The target was a protein of the polyketide cyclase / dehydrase and lipid transport family, from Actinomycetota.

Target sequence: MRLVLRTEVDIAAPPEDVWQHLIDLRAYRAWNPFITEAAGNVAVGERLTIRVQAGDRASTLRPTVTVADPGRVFEWIGQIGIPGLFSGRHRFELAPNGTGCRLVHSETFHGLLVRPLRRSLETATRAGFEAMNDALAHRVLVQRAA

Starting minibinder sequence: MSKEEKKAYIVGALIYAIIALNGGDLIDDEFLSDLNKYFAKYPKAKDAYNFVKNSGKTPEEIYEEAIKLHEAQ

Here is the predicted structure of the unmutated complex.
Amino acid sequence: MRLVLRTEVDIAAPPEDVWQHLIDLRAYRAWNPFITEAAGNVAVGERLTIRVQAGDRASTLRPTVTVADPGRVFEWIGQIGIPGLFSGRHRFELAPNGTGCRLVHSETFHGLLVRPLRRSLETATRAGFEAMNDALAHRVLVQRAA
Amino acid sequence: MSKEEKKAYIVGALIYAIIALNGGDLIDDEFLSDLNKYFAKYPKAKDAYNFVKNSGKTPEEIYEEAIKLHEAQ
């Protein structure tokens, strides 16, 4: 079973500025309502530690970075249990949009548990993505105005 | 508990708890077929599923235990 969540936001800052906030994992706790804590090295093959708040549930995950292309793509893969149970490819994609940036924030979920979790993913998790997108856009604008 | 046994427990426990907590209206014949194939491939996970189902614990307790074990990985 497969499910794709895809969200987008326009940010009034160039991709390189957005990138700096996106990879500053230790600062997430100050602004990010969805990924409330994050740590690790942003480099392909590194395992991160992230805490995700979706609805009223929180969990700590240790995904592996799969892409870290400055100003363009930050991506990781995490899984639970053994192969085929539940995995996600979490991706942030940045592209120039006029003088600003368009963020595509997506995740592709795979596994047996996707079907029973579909409602939660389409509601609580999607809302978490959208909240993070808005908070990132706000964080970047505040930092540019300072 | 061995590393393999811990993983099987986490898997079986999460399958049970998530099904129980998310209700049967999202569970269809296609899912049940996939579940049966998964348990045929991972019989220790099936054993863990049956163990927690019969444990007397609530689905919420089972979920929290399994998540804590997973987070310790």

All structures and outcomes here were computed by a predictive model, not measured in an assay.

Round 1 tried L26F+E71K, which left the prediction essentially unchanged. In a binder loop, Leu26 had rested against target Pro116 and Arg119; Phe26 lay against Pro116 and Arg115 instead, with a backbone hydrogen bond to the latter. In binder helix 4, Lys71 gave up the hydrogen bond that Glu71 had made to the backbone of target Thr60. Binder Ile27, Phe31 and His70 also lost contacts, so the new interactions may have merely offset the missing ones. The starting design remained the parent sequence.

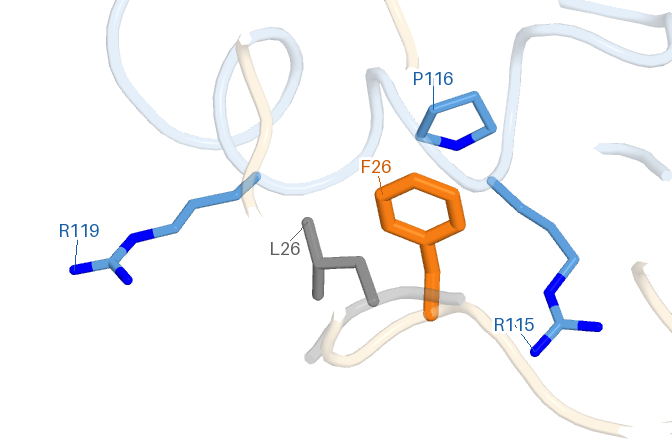
L26F beside target Arg115, Pro116 and Arg119, with the old side chain in gray, the new one in orange and target residues in blue. Each close-up shows one of several predicted models, with close polar atoms joined by dashes; the discussion ignores those that don't recur across predictions.

In round 2, V11A+I15T produced a predicted gain. Both replacements shrank side chains in binder helix 1. Ala11 kept valine's contacts with target Ile82 and Leu85 but let go of Gly81, while Thr15 met target Leu113 where isoleucine had met Leu85 and Leu112. Binder Lys7 and Ile18 shed contacts too. Smaller residues may have let the helix sit more comfortably, though neither replacement was tested alone. Both entered the parent sequence.

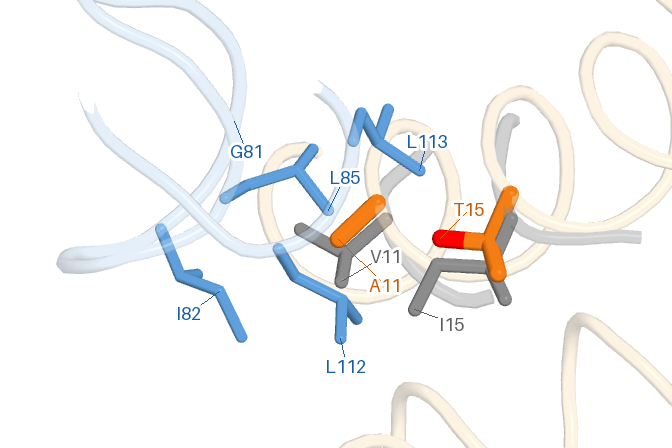
V11A+I15T with target Gly81, Ile82, Leu85, Leu112 and Leu113.

Round 3 introduced F31E+A45I, and the result was a large predicted loss. Phe31, in binder helix 2, had covered target Leu112, Arg115 and Pro116. Glutamate formed a salt bridge with Arg115 but abandoned the two nonpolar residues. In binder helix 3, Ile45 reached target Ile82 more fully than alanine had, yet binder Ala11 separated from target Ile82 and Leu85. A charge pair was probably a poor substitute for a ring on this greasy patch. The pair was discarded.

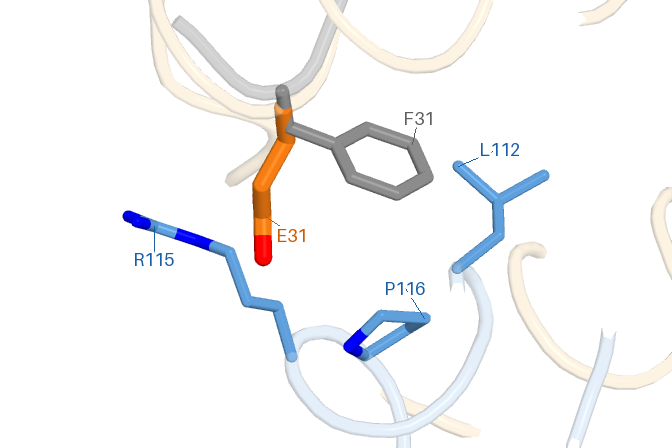
F31E alongside target Leu112, Arg115 and Pro116.

T15Y+I18L, in round 4, gave a large predicted loss. In binder helix 1, Thr15 had contacted target Leu113, and Ile18 had contacted target Pro116 and Leu117. The variant could not be placed reliably on the target, so its contacts were unknown. Tyrosine may have been too bulky for position 15, but the altered branching at position 18 could also have mattered. The parent sequence stood.

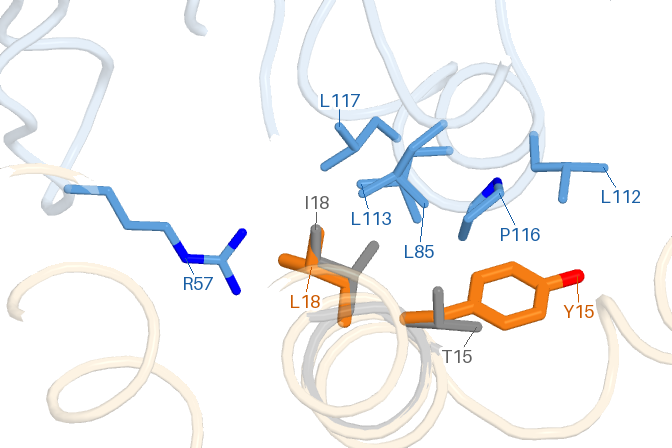
T15Y+I18L with target residues including Leu112, Leu113, Pro116 and Leu117.

Round 5 paired I18F+Y42M and brought a large predicted loss. The binder's Phe18 kept target Leu117 but exchanged Pro116 for Leu113. Met42, in a binder loop, touched target Ile82 as tyrosine had. Elsewhere, binder Tyr38 lost its hydrogen bond to the backbone of target Pro83 and its contact with Gly84, and binder Ala11 left target Leu85. The replacements apparently disturbed the fit around this target loop, and neither was kept.

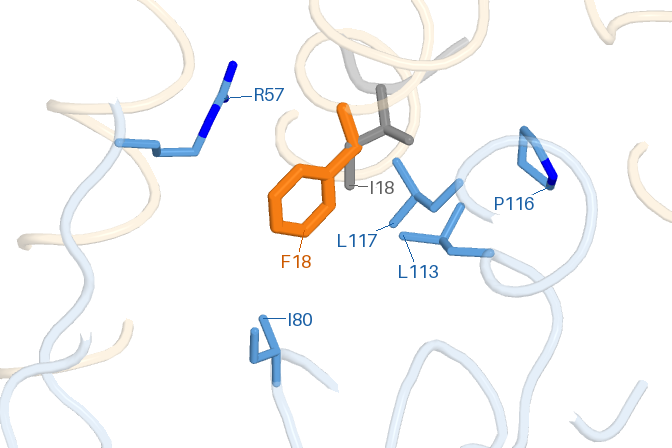
I18F with target Arg57, Ile80, Leu113, Pro116 and Leu117.

With F31Y+Q73K, round 6 showed no clear predicted gain or loss. The binder's Tyr31 preserved phenylalanine's contacts with target Leu112, Arg115 and Pro116, adding Met1 and a hydrogen bond to the Leu112 backbone. At the binder's C terminus, Lys73 put a positive charge near target Arg62, where Gln73 had made a backbone hydrogen bond. Binder Glu30 also lost its salt bridge to target Arg115. Another aromatic ring thus seemed acceptable at position 31, although the pair was not adopted.

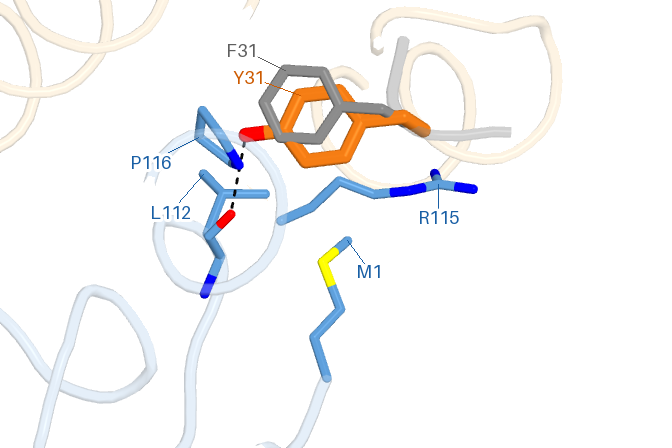
F31Y near target Met1, Leu112, Arg115 and Pro116.

Round 7 combined K7E+D28E+Y38N, for a predicted loss. Tyr38, in binder helix 2, had spanned target Ile82, Gly84, Leu85 and Leu112 while hydrogen bonding to the Pro83 backbone. The shorter asparagine only grazed that surface. Glu28, in a binder loop, preserved aspartate's salt bridge to target Arg115, and Glu7 in helix 1 touched target Gly81 more than lysine had. Removal of the ring was therefore the likeliest cause. All three replacements were dropped.

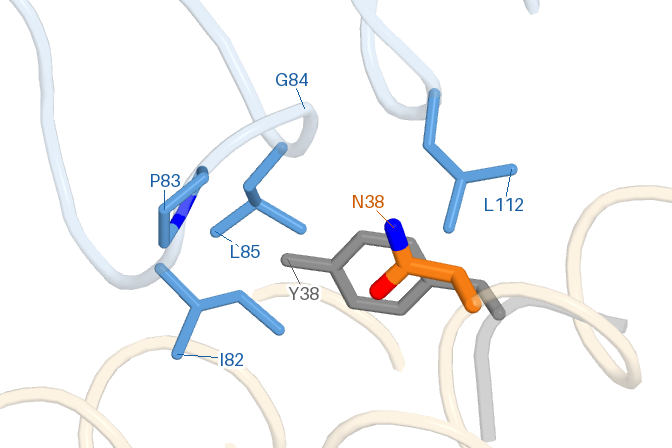
Y38N with target Ile82, Pro83, Gly84, Leu85 and Leu112.

In round 8, A8W+F31V led to a large predicted loss. Trp8, in binder helix 1, leaned on target Ile82, which alanine had scarcely reached. The binder's Val31, however, held only target Arg115, releasing Leu112 and Pro116 just as glutamate had. This suggested that position 31 needed the reach of a ring as well as nonpolar character. Tryptophan may have contributed, since binder Ala11 and Tyr38 both lost interactions with the target loop around Ile82. The parent sequence was retained.

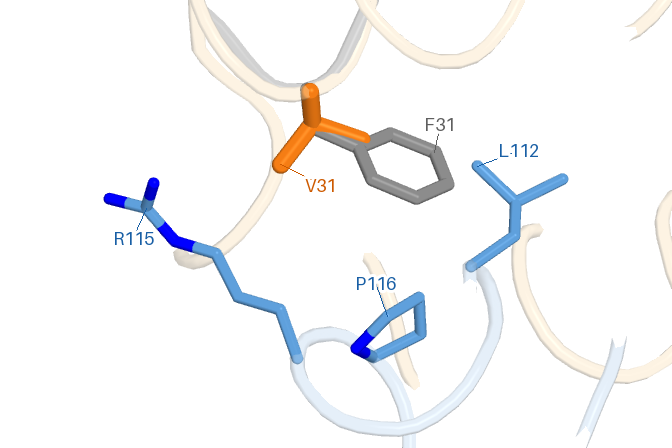
F31V beside target Leu112, Arg115 and Pro116.

Round 9 tested A11D+E64Q, and the prediction stayed about level. The binder's Asp11 retained alanine's contacts with target Ile82 and Leu85, added Gly81 and hydrogen bonded to the Ile82 backbone. Binder Tyr38, meanwhile, lost much of its hold on the same loop, perhaps cancelling any benefit. In binder helix 4, position 64 only brushed target Arg57 before and after, though binder Glu60 gained a salt bridge to it. Nothing was carried forward.

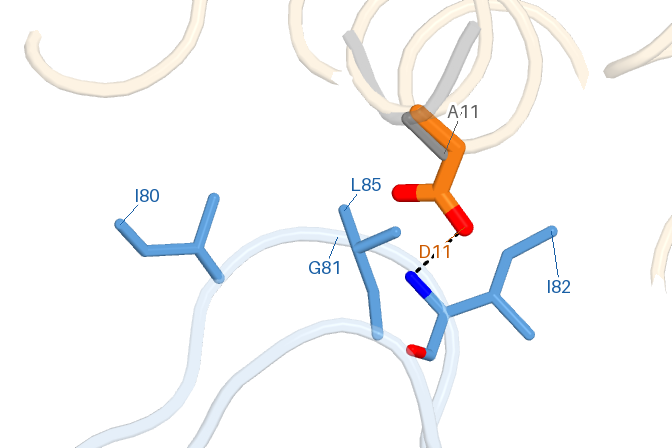
A11D with target Ile80, Gly81, Ile82 and Leu85.

A8M+E60V+E64Q made little predicted difference in round 10. The binder's Met8 extended to target Ile82 more fully than alanine had, while binder Ala11 lost target Leu85. Binder positions 60 and 64 gave up their faint contacts with target Arg57, suggesting that these glutamates had contributed little despite the nearby positive charge. The parent sequence stayed as it was.

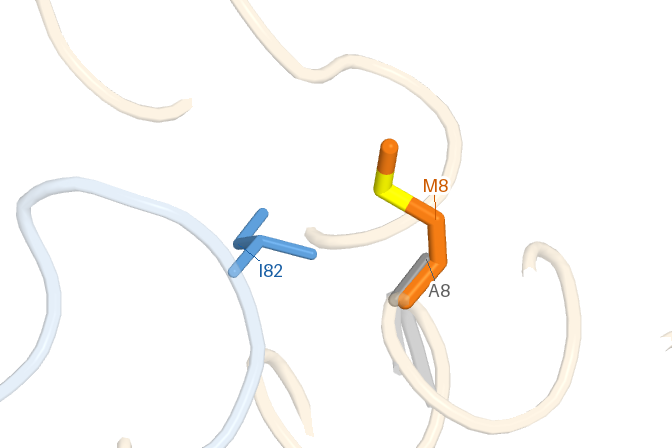
A8M next to target Ile82.

Round 11 made A11M+I27L, with a large predicted loss. The binder's Met11 touched target Ile82 and Leu85 as alanine had, but binder Tyr38 no longer reached Ile82, possibly because the longer side chain crowded the site. In the binder loop, Leu27 lacked isoleucine's contact with target Pro116. Either change could have been responsible, and both were set aside.

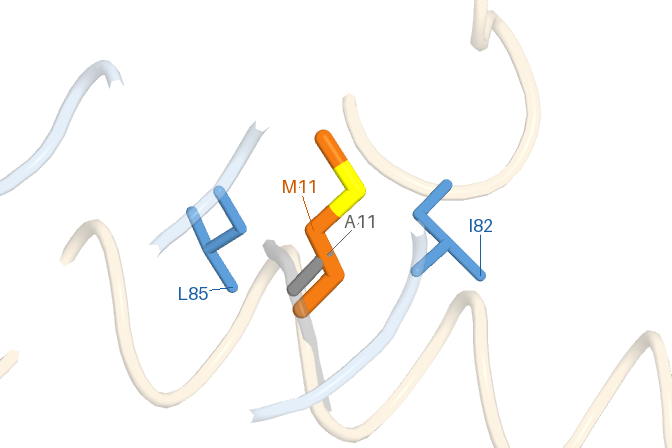
A11M with target Ile82 and Leu85.

In round 12, A11M+Y38R resulted in a large predicted loss. No dependable arrangement of the complex emerged, so new contacts could not be read. In the parent sequence, binder Ala11 and Tyr38 had shared target Ile82 and Leu85. A flexible, charged arginine would plausibly suit those nonpolar partners poorly, but Met11 had already appeared in a large loss, so arginine could not take the blame alone. Neither was kept.

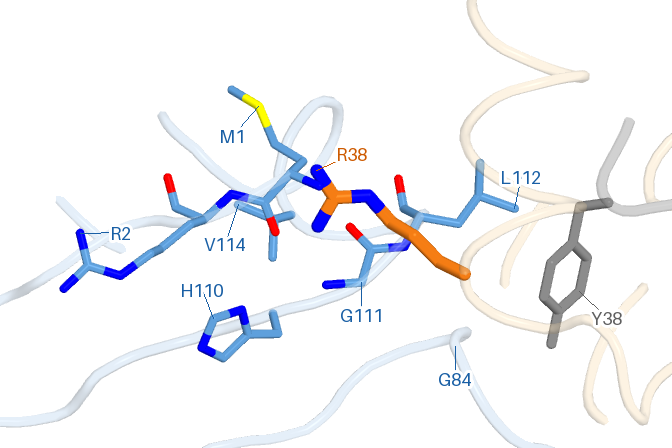
Y38R, with the variant laid onto the earlier design's pose, near target residues including Met1, Gly84 and Leu112.

Round 13 tried N54G+I67M and yielded a predicted gain. In binder helix 4, Ile67 had only skimmed target Ser59, whereas the longer, unbranched methionine settled against target Ile80. Position 54, in binder helix 3, had no consistent target contact as either asparagine or glycine. The new nonpolar contact was the simplest explanation, although an indirect effect of glycine could not be excluded. Both replacements joined the parent sequence.

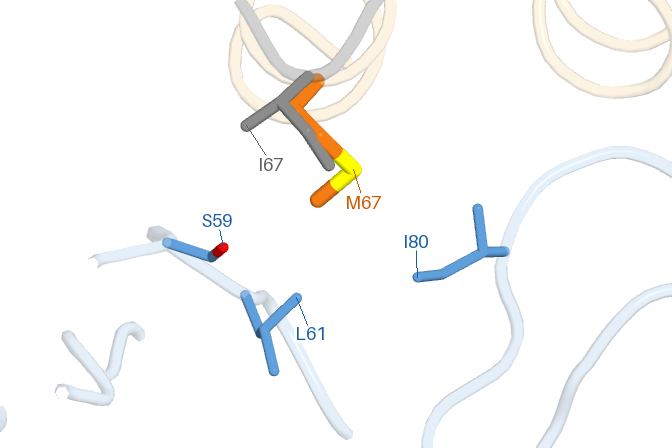
I67M with target Ser59, Leu61 and Ile80.

For A40E+E64N, in round 14, the predicted effect was neutral. Position 40 in binder helix 2 stayed clear of the target as alanine or glutamate. The binder's Asn64 came just within reach of target Arg57, where glutamate had lacked a regular contact. Binder Ile19 also met target Pro116, without evident benefit. These sites seemed peripheral, and the pair was not retained.

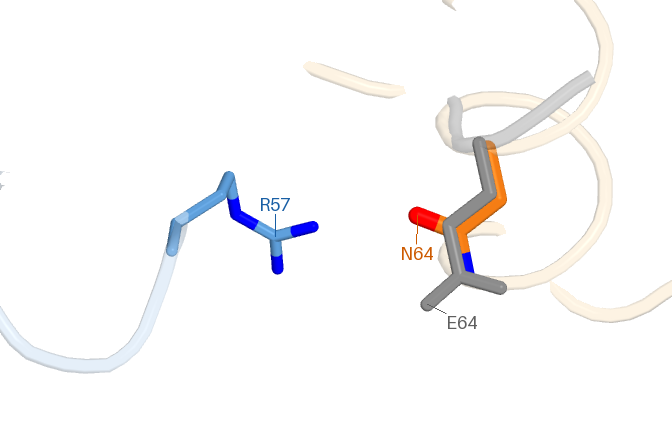
E64N near target Arg57.

Round 15 examined E5Q+L26T and found neither a predicted gain nor a loss. The binder's Thr26 contacted target Arg115 and Pro116, whereas Leu26 in the current parent sequence lay against target Arg119. Position 5, in binder helix 1, remained outside the interface. As in round 1, the loop appeared able to trade neighboring contacts at little cost. The parent sequence did not change.

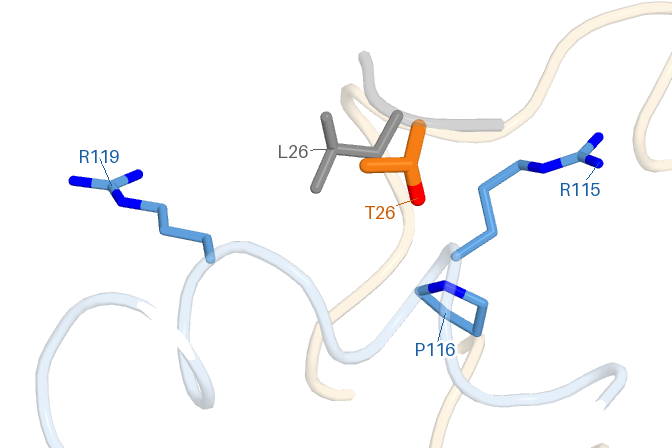
L26T beside target Arg115, Pro116 and Arg119.

In round 16, I19V+L26T+F51A left the prediction about where it had been. The binder's Thr26 again exchanged target Arg119 for Arg115 and Pro116. Binder positions 19 and 51, in helices 1 and 3, made no lasting target contact before or after. Trimming them seemed harmless to the modelled interface, which did not establish that the binder's own stability was unaffected. The set was not adopted.

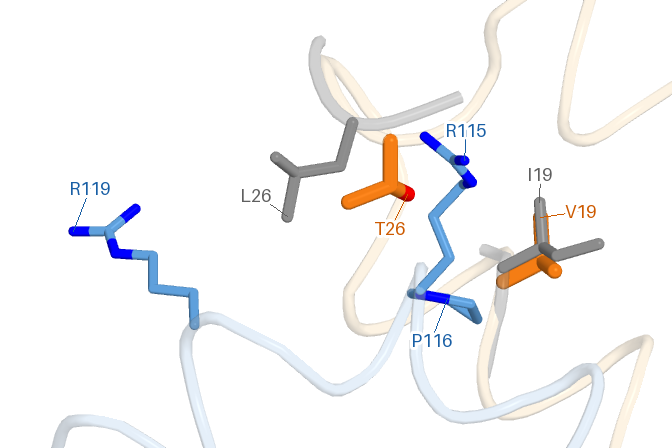
I19V+L26T with target Arg115, Pro116 and Arg119.

Round 17 brought I19V+N22A+L35A and a predicted gain. In the binder loop, Asn22 had hovered at the edge of target Pro116, Leu117 and Ser120; alanine sat directly against Pro116. Ala35, in binder helix 2, kept leucine's contact with target Leu112, and binder Val19 stayed off the interface. Small nonpolar side chains may have allowed a snugger fit to this target helix, although their separate effects were unresolved. All three passed into the parent sequence.

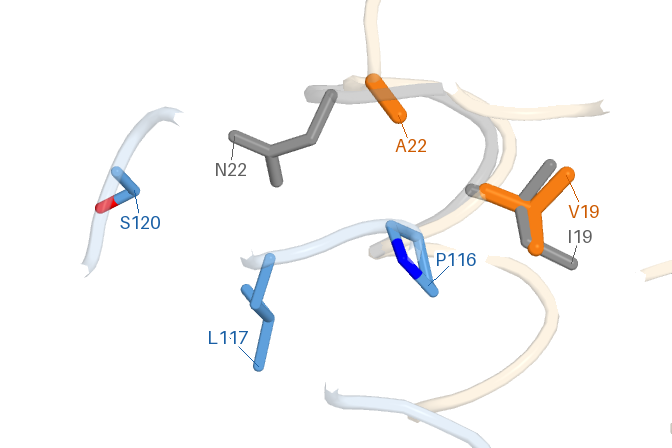
I19V+N22A with target Pro116, Leu117 and Ser120.

A11L+E71D, in round 18, caused a large predicted loss. The binder's Leu11 still met target Ile82 and Leu85, but binder Lys7 and Ile10 lost target Gly81, and binder Phe31 lost target Arg115. The binder's Asp71 touched target Thr60 without glutamate's hydrogen bond to its backbone. Since that bond had disappeared in round 1 at no net cost, bulk at position 11 was the stronger suspect. The pair was rejected.

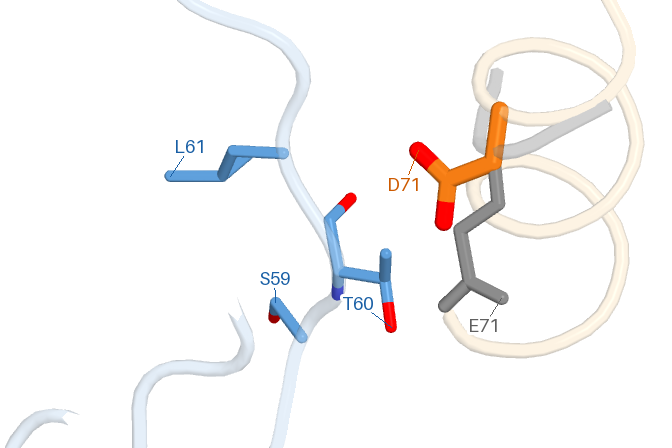
E71D alongside target Ser59, Thr60 and Leu61.

Round 19 tested I18W+L26Q, which came out as a predicted loss. The binder's Trp18 kept target Leu117 but traded Pro116 for Arg57. Binder Gln26 also left target Pro116, while staying against Arg119 and hydrogen bonding to its backbone. Binder Tyr63 gained a hydrogen bond to target Ser59. These polar additions apparently failed to repay the reduced coverage of the proline, and the parent sequence stood.

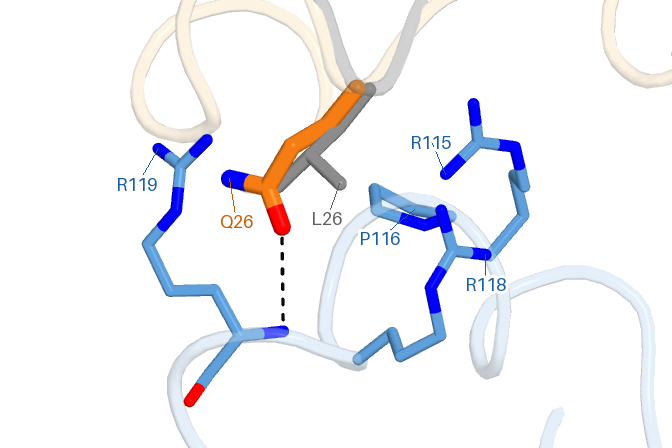
L26Q with target Arg115, Pro116, Arg118 and Arg119.

The best design overall was the one from round 17, carrying V11A+I15T+I19V+N22A+L35A+N54G+I67M. It showed a large predicted gain over the start, and its interface was modelled with confidence.

Final minibinder sequence: MSKEEKKAYIAGALTYAIVALAGGDLIDDEFLSDANKYFAKYPKAKDAYNFVKGSGKTPEEIYEEAMKLHEAQ

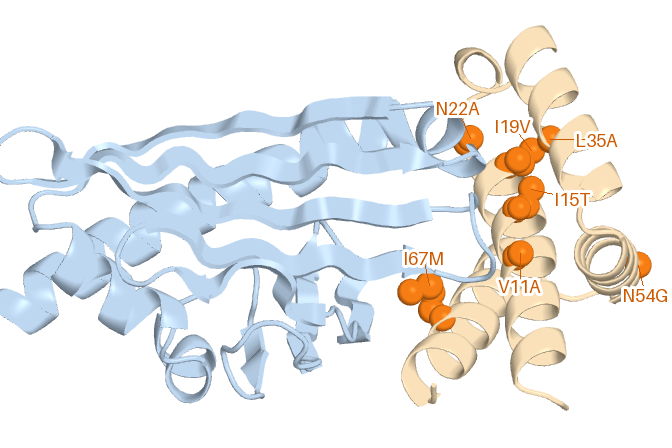
The whole final complex, with the target in pale blue, the binder in pale orange and side chains that differ from the start as orange spheres.

Because replacements always came in groups, the preferences at single positions remained inferences. The predictions favored a binder that covered two largely nonpolar features of the target, the loop from Ile80 to Leu85 and the helical stretch from Leu112 to Leu117. Two aromatic binder residues appeared to carry this interface: Tyr38 bridged both features and hydrogen bonded to the loop's backbone, while phenylalanine or tyrosine at position 31 covered target Leu112, Arg115 and Pro116. Binder Ile18 and Ile27 helped enclose that proline, and every variant that replaced either one fared worse.

Around these anchors, the predictions favored small side chains on the binder, with alanine at positions 11, 22 and 35 and threonine at 15, plus a methionine at 67 long enough to reach target Ile80. Acidic residues complemented the arginines, binder Asp25 pairing with target Arg119 and binder Asp28 and Glu30 with target Arg115, although none was tested with an uncharged replacement. Binder positions 26 and 64 allowed some variety.

The binder changes to avoid, by these predictions, were removing the ring at 31 or 38, placing leucine or methionine at 11, introducing a ring at 15 or 18, and giving up nonpolar coverage of target Leu112 or Pro116 for an extra salt bridge or hydrogen bond.